# Reading an antibody interface with a glutaredoxin

The starting design is an antibody Fv modelled against one helical face, and the neighbouring loops, of a glutaredoxin from the Ranunculaceae. All structures and outcomes here are computed, so experiments could show different effects on binding.

Target sequence: MLELYERRCPPGGKNSVIVYKTSGGNKKAIEDFNEIVFKFHLEQIEFTVRDIYEDLRFRNELAKVLGKKDVKAPVVSVKGRLIGGLDEVEKLSYEELAILFHGIPKKYKEESDD

Starting design: VH: QVQLVQSGAEVKKPGSSVKVSCKASGGTFAIDAISWVRQAPGQGLEWMGWIISEYDVTNYAQKFQGRVIITADESSNTAYMELNSLKSEDTAVYYCAKDSRRTLYDGGYYRYAFFDIWGQGTMVTVSS VL: DIVLTQTPLSLPVSLGDQASISCRSSQSMVDRNGNDNLHWYLQKPGQSPKLLIYKASNRASGVPDRFSGSGSGTDFTLKISRVEAEDLGVYFCSQLTRSGKWTFGAGTKLELK

Predicted complex (target, then binder):
């Protein structure tokens, strides 16, 4: 399944989930990021947020990941693969999300035990 | 098991603000996602918003957008809900609540999204 | 936005009666995995709400088997086979939207005649 996504690995992205955001973005960009974070919260996976407005090095990094200078956030990268924004995340089934996040550390394994 | 303990009742005048706290206690629980739900006397439950504290990400019900501010202090395991420009219609019991969690294992536990832990509620009365 | 419509809003009963409470959603509650993501809560007088039924038909821990949930898609029902005094209170249905927003029905008050 990951083979279907373009391999464009950012620094530190090989074994991680990275979500690019823009705190200076329009309402839609902010809302899309919030929805992505909520969806990933339900999966309880560790992920890193990189704000392209607050740090131009992240903007330049994302431009390389996307292969273009006019970058838009949010963008999700999983284990070095470019997934895309909210629309691409929402097309994934729970099964596809589980495969995508395989091997990504969980936040609180112990709290889910009965 | 984790418990949510809220601050005490408050009486406020119209036009003022209230800030209600919700502290997670009873173990090593860290605040991750907290919702705020209110209930006017004799009325139903009304979701106000949530916070995911690690990322400082909030989502508010449209009705409260611009008047509600939800924050968290991870070091004290406490979430806060501030409601501004209070009106008599804001007289209600305010609850914090935590969503259910399940660990995702290879081969497939799935998450359920429902409120399994509720605070005791905080009565806020708005009157002249 | 999703609207949850509960009927009736008030349900007077005698102890021992069967009770039936409806929740109708403006949109289907079935997710991509085929689960009905509609939940029921009971709020007893003076208490916080407590989870009663999750995913339409699953009883939460400690919930007696006289409570049953049924339905799918847009129409859901909570039944109490024999009402006991401890069952009195307000019943709410709820769901979470795709955009991460919670909704509740207006509630059904189960009360003695």
């Amino acid at each position: 399944m990951l083979e279907l996504y373009e391999r464009r690995c950012p620094p530190g992205g090989k074994n991680s989930v990275i979500v690019y955001k823009t705190s200076g973005g329009n309402k839609k960009a902010i809302e899309d990021f919030n929805e992505i974070v909520f969806k990933f919260h339900l999966e309880q996976i560790e992920f890193t947020v990189r704000d392209i407005y607050e740090d131009l090095r992240f903007r330049n990094e994302l431009a390389k990941v996307l292969g273009k200078k006019d970058v838009k956030a949010p963008v999700v990268s999983v284990k070095g693969r470019l997934i895309g924004g909210l629309d691409e995340v929402e097309k994934l089934s729970y099964e596809e999300l589980a495969i995508l996040f395989h091997g990504i550390p969980k936040k609180y394994k112990e709290e889910s035990d009965d | 098991q984790v418990q949510l303990v809220q601050s005490g009742a408050e009486v406020k005048k119209p036009g003022s603000s209230v800030k209600v706290s919700c502290k997670a206690s009873g173990g090593t629980f860290a605040i991750d996602a907290i919702s705020w739900v209110r209930q006017a006397p004799g009325q139903g439950l009304e979701w106000m918003g949530w916070i995911i504290s690690e990322y400082d990400v909030t989502n508010y019900a449209q009705k409260f957008q611009g008047r509600v501010i939800i924050t968290a202090d991870e070091s004290s395991n406490t979430a806060y809900m501030e409601l501004n420009s209070l009106k008599s219609e804001d007289t209600a019991v305010y609850y914090c609540a935590k969503d259910s969690r399940r660990t995702l294992y290879d081969g497939g536990y799935y998450r359920y999204a429902f409120f399994d832990i509720w605070g005791q509620g905080t009565m806020v009365t708005v009157s002249s | 936005d999703i609207v949850l419509t509960q009927t009736p809003l008030s349900l007077p009963v005698s102890l021992g009666d069967q009770a039936s409470i409806s929740c109708r959603s403006s949109q289907s509650m079935v997710d991509r995995n085929g689960n009905d993501n509609l939940h029921w809560y009971l709020q007893k007088p003076g208490q916080s709400p407590k989870l009663l039924i999750y995913k339409a038909s699953n009883r939460a821990s400690g919930v007696p088997d006289r409570f049953s949930g049924s339905g799918s898609g847009t129409d859901f029902t909570l039944k109490i086979s024999r009402v006991e005094a401890e069952d009195l209170g307000v019943y709410f249905c709820s769901q979470l939207t795709r955009s991460g927003k919670w909704t509740f029905g207006a509630g059904t008050k189960l009360e003695l005649k």

Residues marked VH or VL belong to the antibody and are numbered sequentially along each chain; unmarked residues are the target's.

VH Trp50, Ile52, Tyr55 and Val57, all in CDR-H2, cover a largely hydrophobic patch around Val37 and Phe38. VH Ala33 and Asp99 meet His41 on the same helix, while VH Glu54 forms a salt bridge with Lys107 in a loop. VL adds contacts at Phe38, Lys39 and around Tyr94. Each new design is compared with the working design, the best so far.

## VH T103Y

What does an aromatic ring do in this part of CDR-H3? The prediction is essentially unchanged. VH Tyr103 packs against Lys109 as the threonine did, and although a shifted pose brings VH Tyr109 onto Glu43, the substitution is not kept.

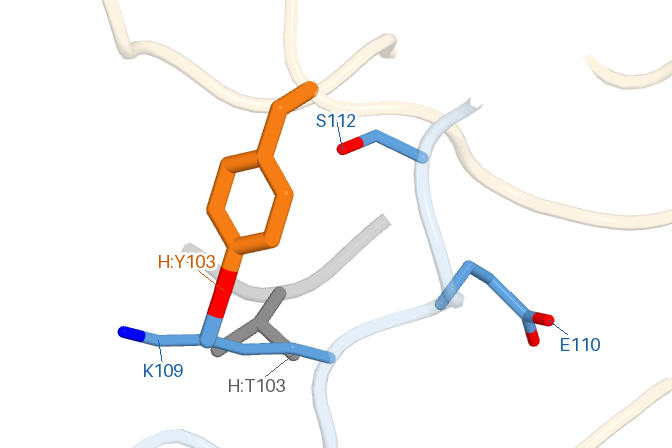
VH T103Y near target Lys109, Glu110 and Ser112, with the old side chain gray, the new one orange and target residues blue. Each close-up shows one of several predicted models, with close polar atoms joined by dashes; the text goes by what most predictions agree on, which may be fewer bonds.

## VL S99A

Does this CDR-L3 serine need its hydroxyl? Removing it makes little predicted difference. The serine only grazes Glu35, and alanine has no lasting contact, so there was probably little to lose. Serine stays.

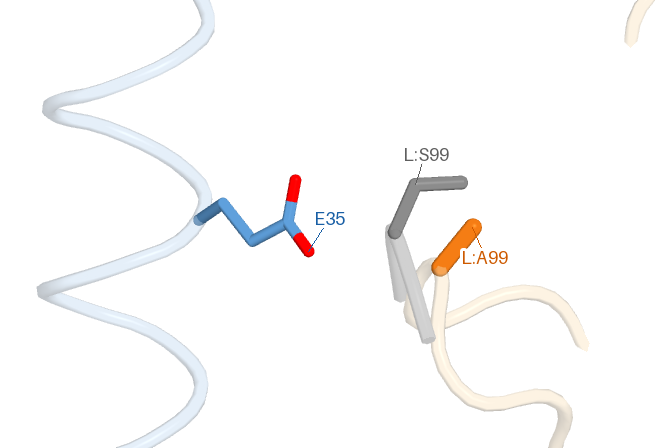
VL S99A near target Glu35.

## VH K98H

Can histidine replace lysine at the base of CDR-H3? The result is a large predicted loss, and the design is dropped. The lysine has no stable target contact, and the variant cannot be placed with confidence, so contacts offer no explanation. The ring may disturb the loop's footing.

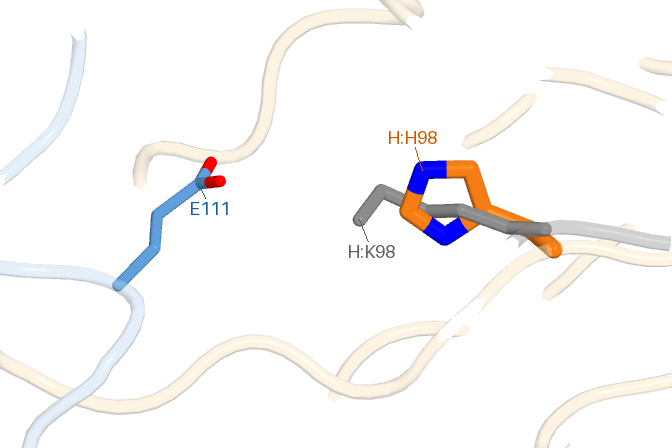
VH K98H, overlaid on the earlier pose, with target Glu111.

## VL S99T

How does a branched hydroxyl side chain fare here? It is computed to do about as well as serine, which remains. Threonine likewise only brushes Glu35.

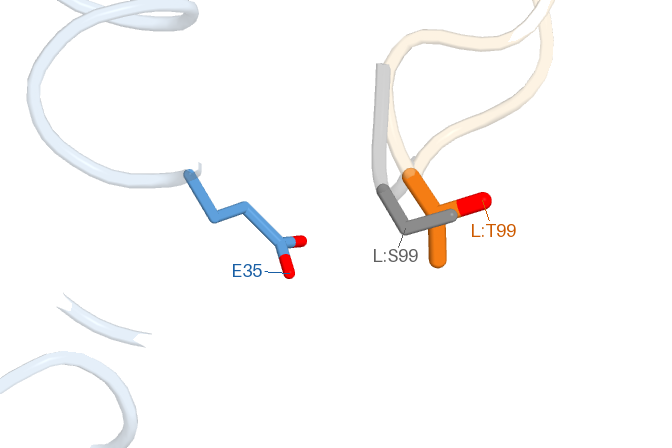
VL S99T beside target Glu35.

## VH Y55F/R111Q

What happens when CDR-H2 gives up a hydroxyl and CDR-H3 a charge? The pair brings a predicted loss and is set aside. VH Phe55 still packs against Val37, Phe47 and Val49, but lacks the hydroxyl that hydrogen-bonded to the Phe47 backbone. VH Gln111 lies against Leu42, whereas the arginine lay against Glu43, and the pose moves. Either substitution could be responsible.

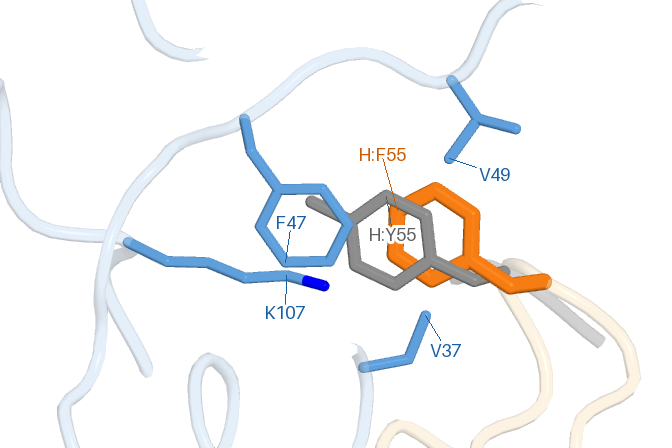
VH Y55F with target Val37, Phe47, Val49 and Lys107.

## VH D32E/K98I

What about a longer acid in CDR-H1 and a hydrophobic residue at the base of CDR-H3? Together they are neutral in the prediction, and neither is kept. VH Glu32 packs on and hydrogen-bonds to Tyr108, which the aspartate scarcely reached, but VH Arg101 loses its hold there as the pose shifts. VH Ile98 stays clear of the target. Lysine is evidently dispensable in this pairing, suggesting that the earlier loss came from histidine itself.

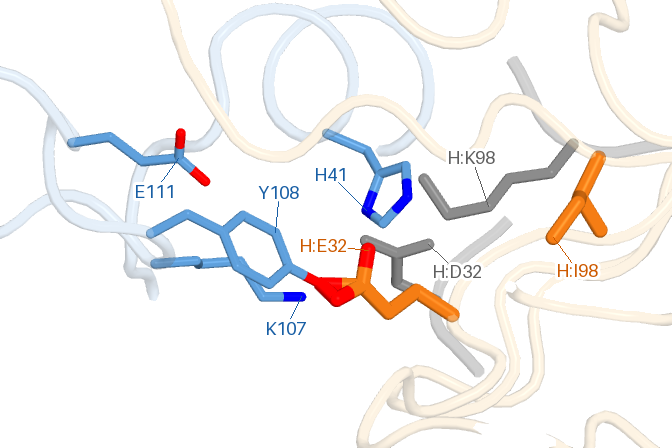
VH D32E/K98I with target His41, Lys107, Tyr108 and Glu111.

## VH V57A

What comes of trimming this CDR-H2 valine? A large predicted gain follows, making this the working design. Valine touched Phe33, Asn34 and Val37; alanine keeps only the last two. The antibody resettles, with VH Trp50 reaching Asn34 and VH Arg101 bonding to the His41 backbone, although VH Tyr55 loses its bond to Phe47. The smaller side chain probably lets the loop sit more comfortably against the helix.

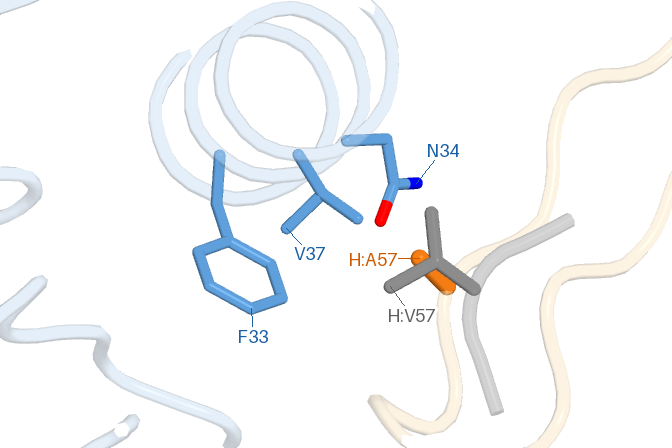
VH V57A with target Phe33, Asn34 and Val37.

## VH I31R/Y105S

Does it help to add a charge in CDR-H1 and remove a ring in CDR-H3? The model predicts a gain, and both substitutions are carried forward. VH Arg31 retains the isoleucine's backbone hydrogen bond to His41 and its packing on Tyr108. It adds a salt bridge to Glu46, despite lying near the like charge of Lys107. VH position 105 makes no steady contact before or after. The salt bridge is a plausible cause, but neither substitution is tested alone.

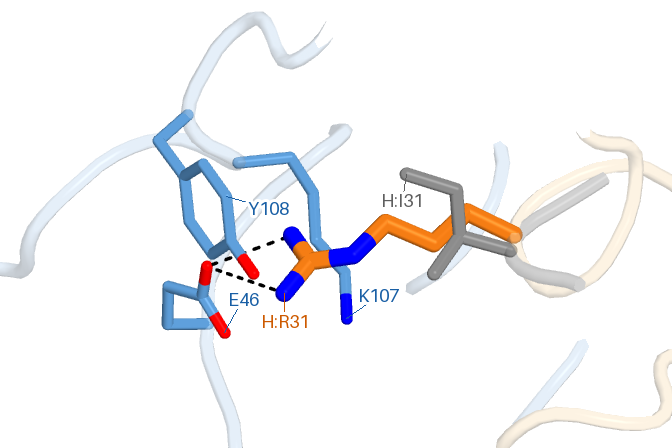
VH I31R with target Glu46, Lys107 and Tyr108.

## VH R111A

How much depends on this long CDR-H3 side chain? Cutting it back leaves the prediction about level. The arginine by now hydrogen-bonds to His41 and packs on His41, Leu42 and Gln44, all of which alanine hardly reaches. The contacts do not explain why this costs so little. Arginine is retained.

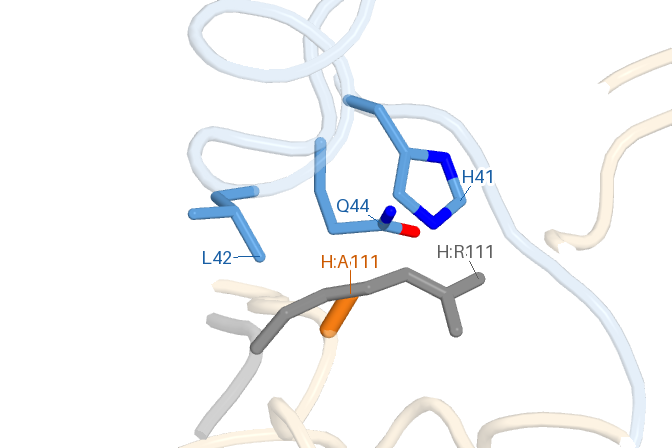
VH R111A with target His41, Leu42 and Gln44.

## VL L96I

Does the branching of this CDR-L3 side chain matter? No clear predicted gain or loss emerges, so leucine stays. Both isomers pack against Phe38, suggesting that either supplies enough hydrophobic surface. The shifted pose trades some VH contacts for VL ones.

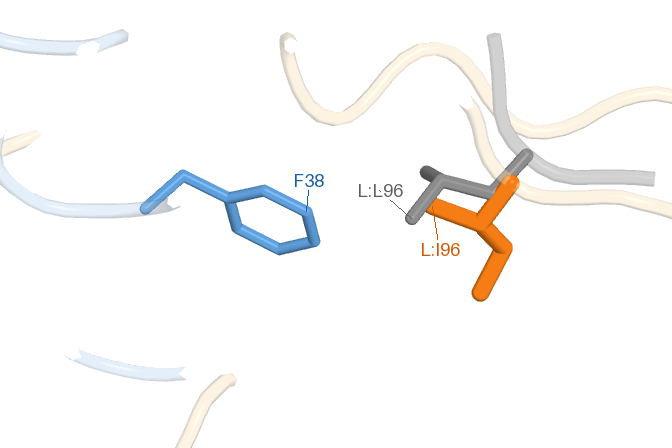
VL L96I against target Phe38.

## VH G26N

What if this CDR-H1 glycine acquires a polar side chain? The computed outcome hardly moves, and the substitution is left behind. Neither residue holds a contact with the target.

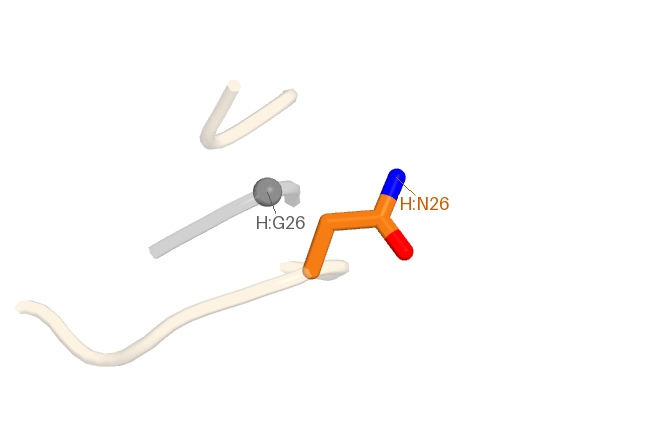
VH G26N, with no target residue close enough to draw.

## VH R31D/I52H

What follows from reversing a CDR-H1 charge while placing a polar ring in CDR-H2? This design suffers a large predicted loss and is discarded. VH Asp31 pairs with Lys107 and Lys109, giving up the contacts with Glu46, His41 and Tyr108. VH His52 keeps the isoleucine's packing on Phe38 and His41, adding Val37 and a hydrogen bond to His41. However, the pose shifts and VH Glu54 and Tyr55 lose their bonds to Lys107. New polar contacts may not repay the ones they displace.

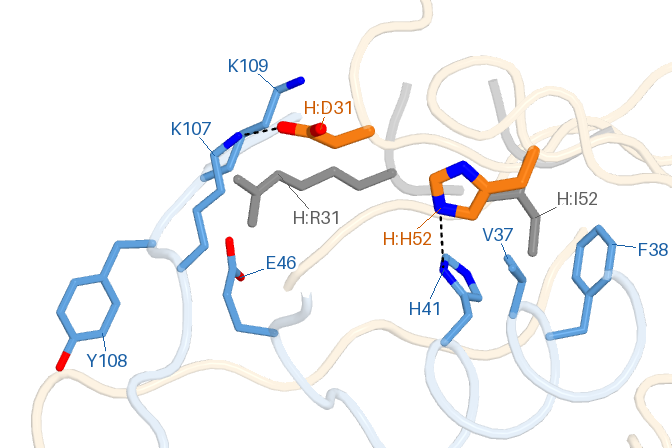
VH R31D/I52H with target Val37, Phe38, His41, Glu46, Lys107, Tyr108 and Lys109.

## VL S99G

Is a side chain needed here at all? Glycine gives much the same prediction and is not adopted. It too barely meets Glu35, fitting the picture of a tolerant position at the rim.

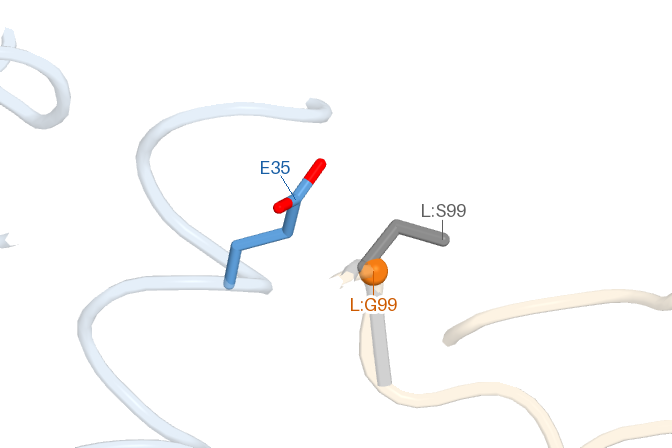
VL S99G near target Glu35.

## VH R31N/I52Y

How do a neutral amide in CDR-H1 and a bulky ring in CDR-H2 fare? The predicted loss is large, so the working design stands. VH Asn31 keeps none of the arginine's contacts, and VH Tyr52 packs on Val37 and His41 but leaves Phe38 as the pose moves. Both designs that replace VH Arg31 also put a ring at VH position 52, so the two effects cannot be separated.

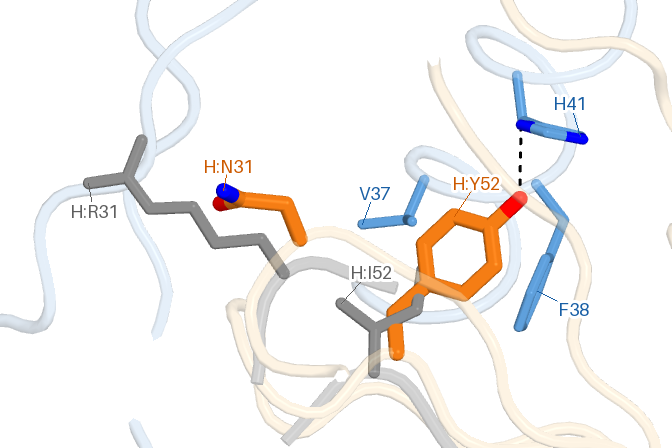
VH R31N/I52Y with target Val37, Phe38 and His41.

## VH A33L

What does a larger aliphatic side chain do at this CDR-H1 position? It yields a predicted gain and joins the working design. Alanine reached only His41, whereas leucine packs against both Phe38 and His41. Filling the space beside these rings probably outweighs the contacts lost elsewhere, including the backbone bond from VH Arg31 to His41.

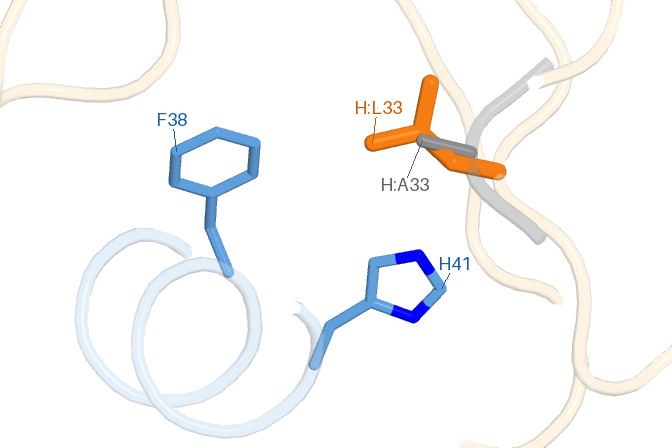
VH A33L with target Phe38 and His41.

## What the target asks of a binder

The best design combines VH I31R/A33L/V57A/Y105S. It shows a large predicted gain over the start, with a confidently modelled interface.

Final design: VH: QVQLVQSGAEVKKPGSSVKVSCKASGGTFARDLISWVRQAPGQGLEWMGWIISEYDATNYAQKFQGRVIITADESSNTAYMELNSLKSEDTAVYYCAKDSRRTLSDGGYYRYAFFDIWGQGTMVTVSS VL: DIVLTQTPLSLPVSLGDQASISCRSSQSMVDRNGNDNLHWYLQKPGQSPKLLIYKASNRASGVPDRFSGSGSGTDFTLKISRVEAEDLGVYFCSQLTRSGKWTFGAGTKLELK

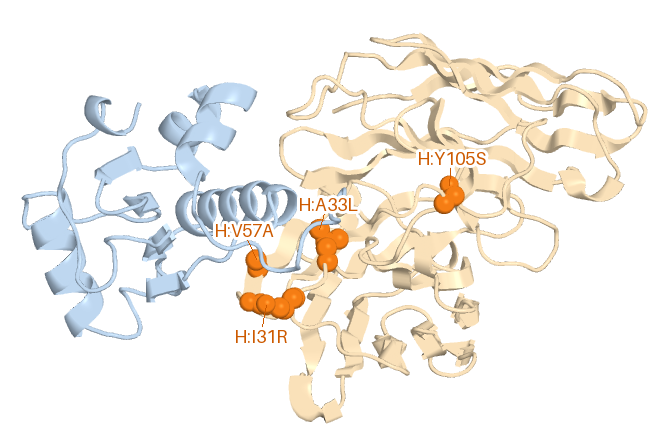
The final complex, with the target pale blue, the antibody pale orange and side chains that differ from the start as orange spheres.

The predictions favor well-fitted hydrophobic packing on Val37, Phe38 and His41: leucine at VH 33, a small alanine at VH 57, and the retained VH Trp50 and Ile52. Either leucine or isoleucine serves at VL 96.

Around this core, the favored design matches polar partners. VH Arg31 pairs with Glu46, VH Glu54 with Lys107, and VH Asp99 with His41. VH Tyr55 packs on Val37, Phe47 and Val49 and again bonds to the Phe47 backbone. These residues' individual contributions remain untested.

The predictions argue against histidine at VH 98, against replacing VH Arg31 while putting a ring at VH 52, and against the pair VH Y55F/R111Q. The substitutions tried at VH 26, VH 103 and VL 99 offer little either way.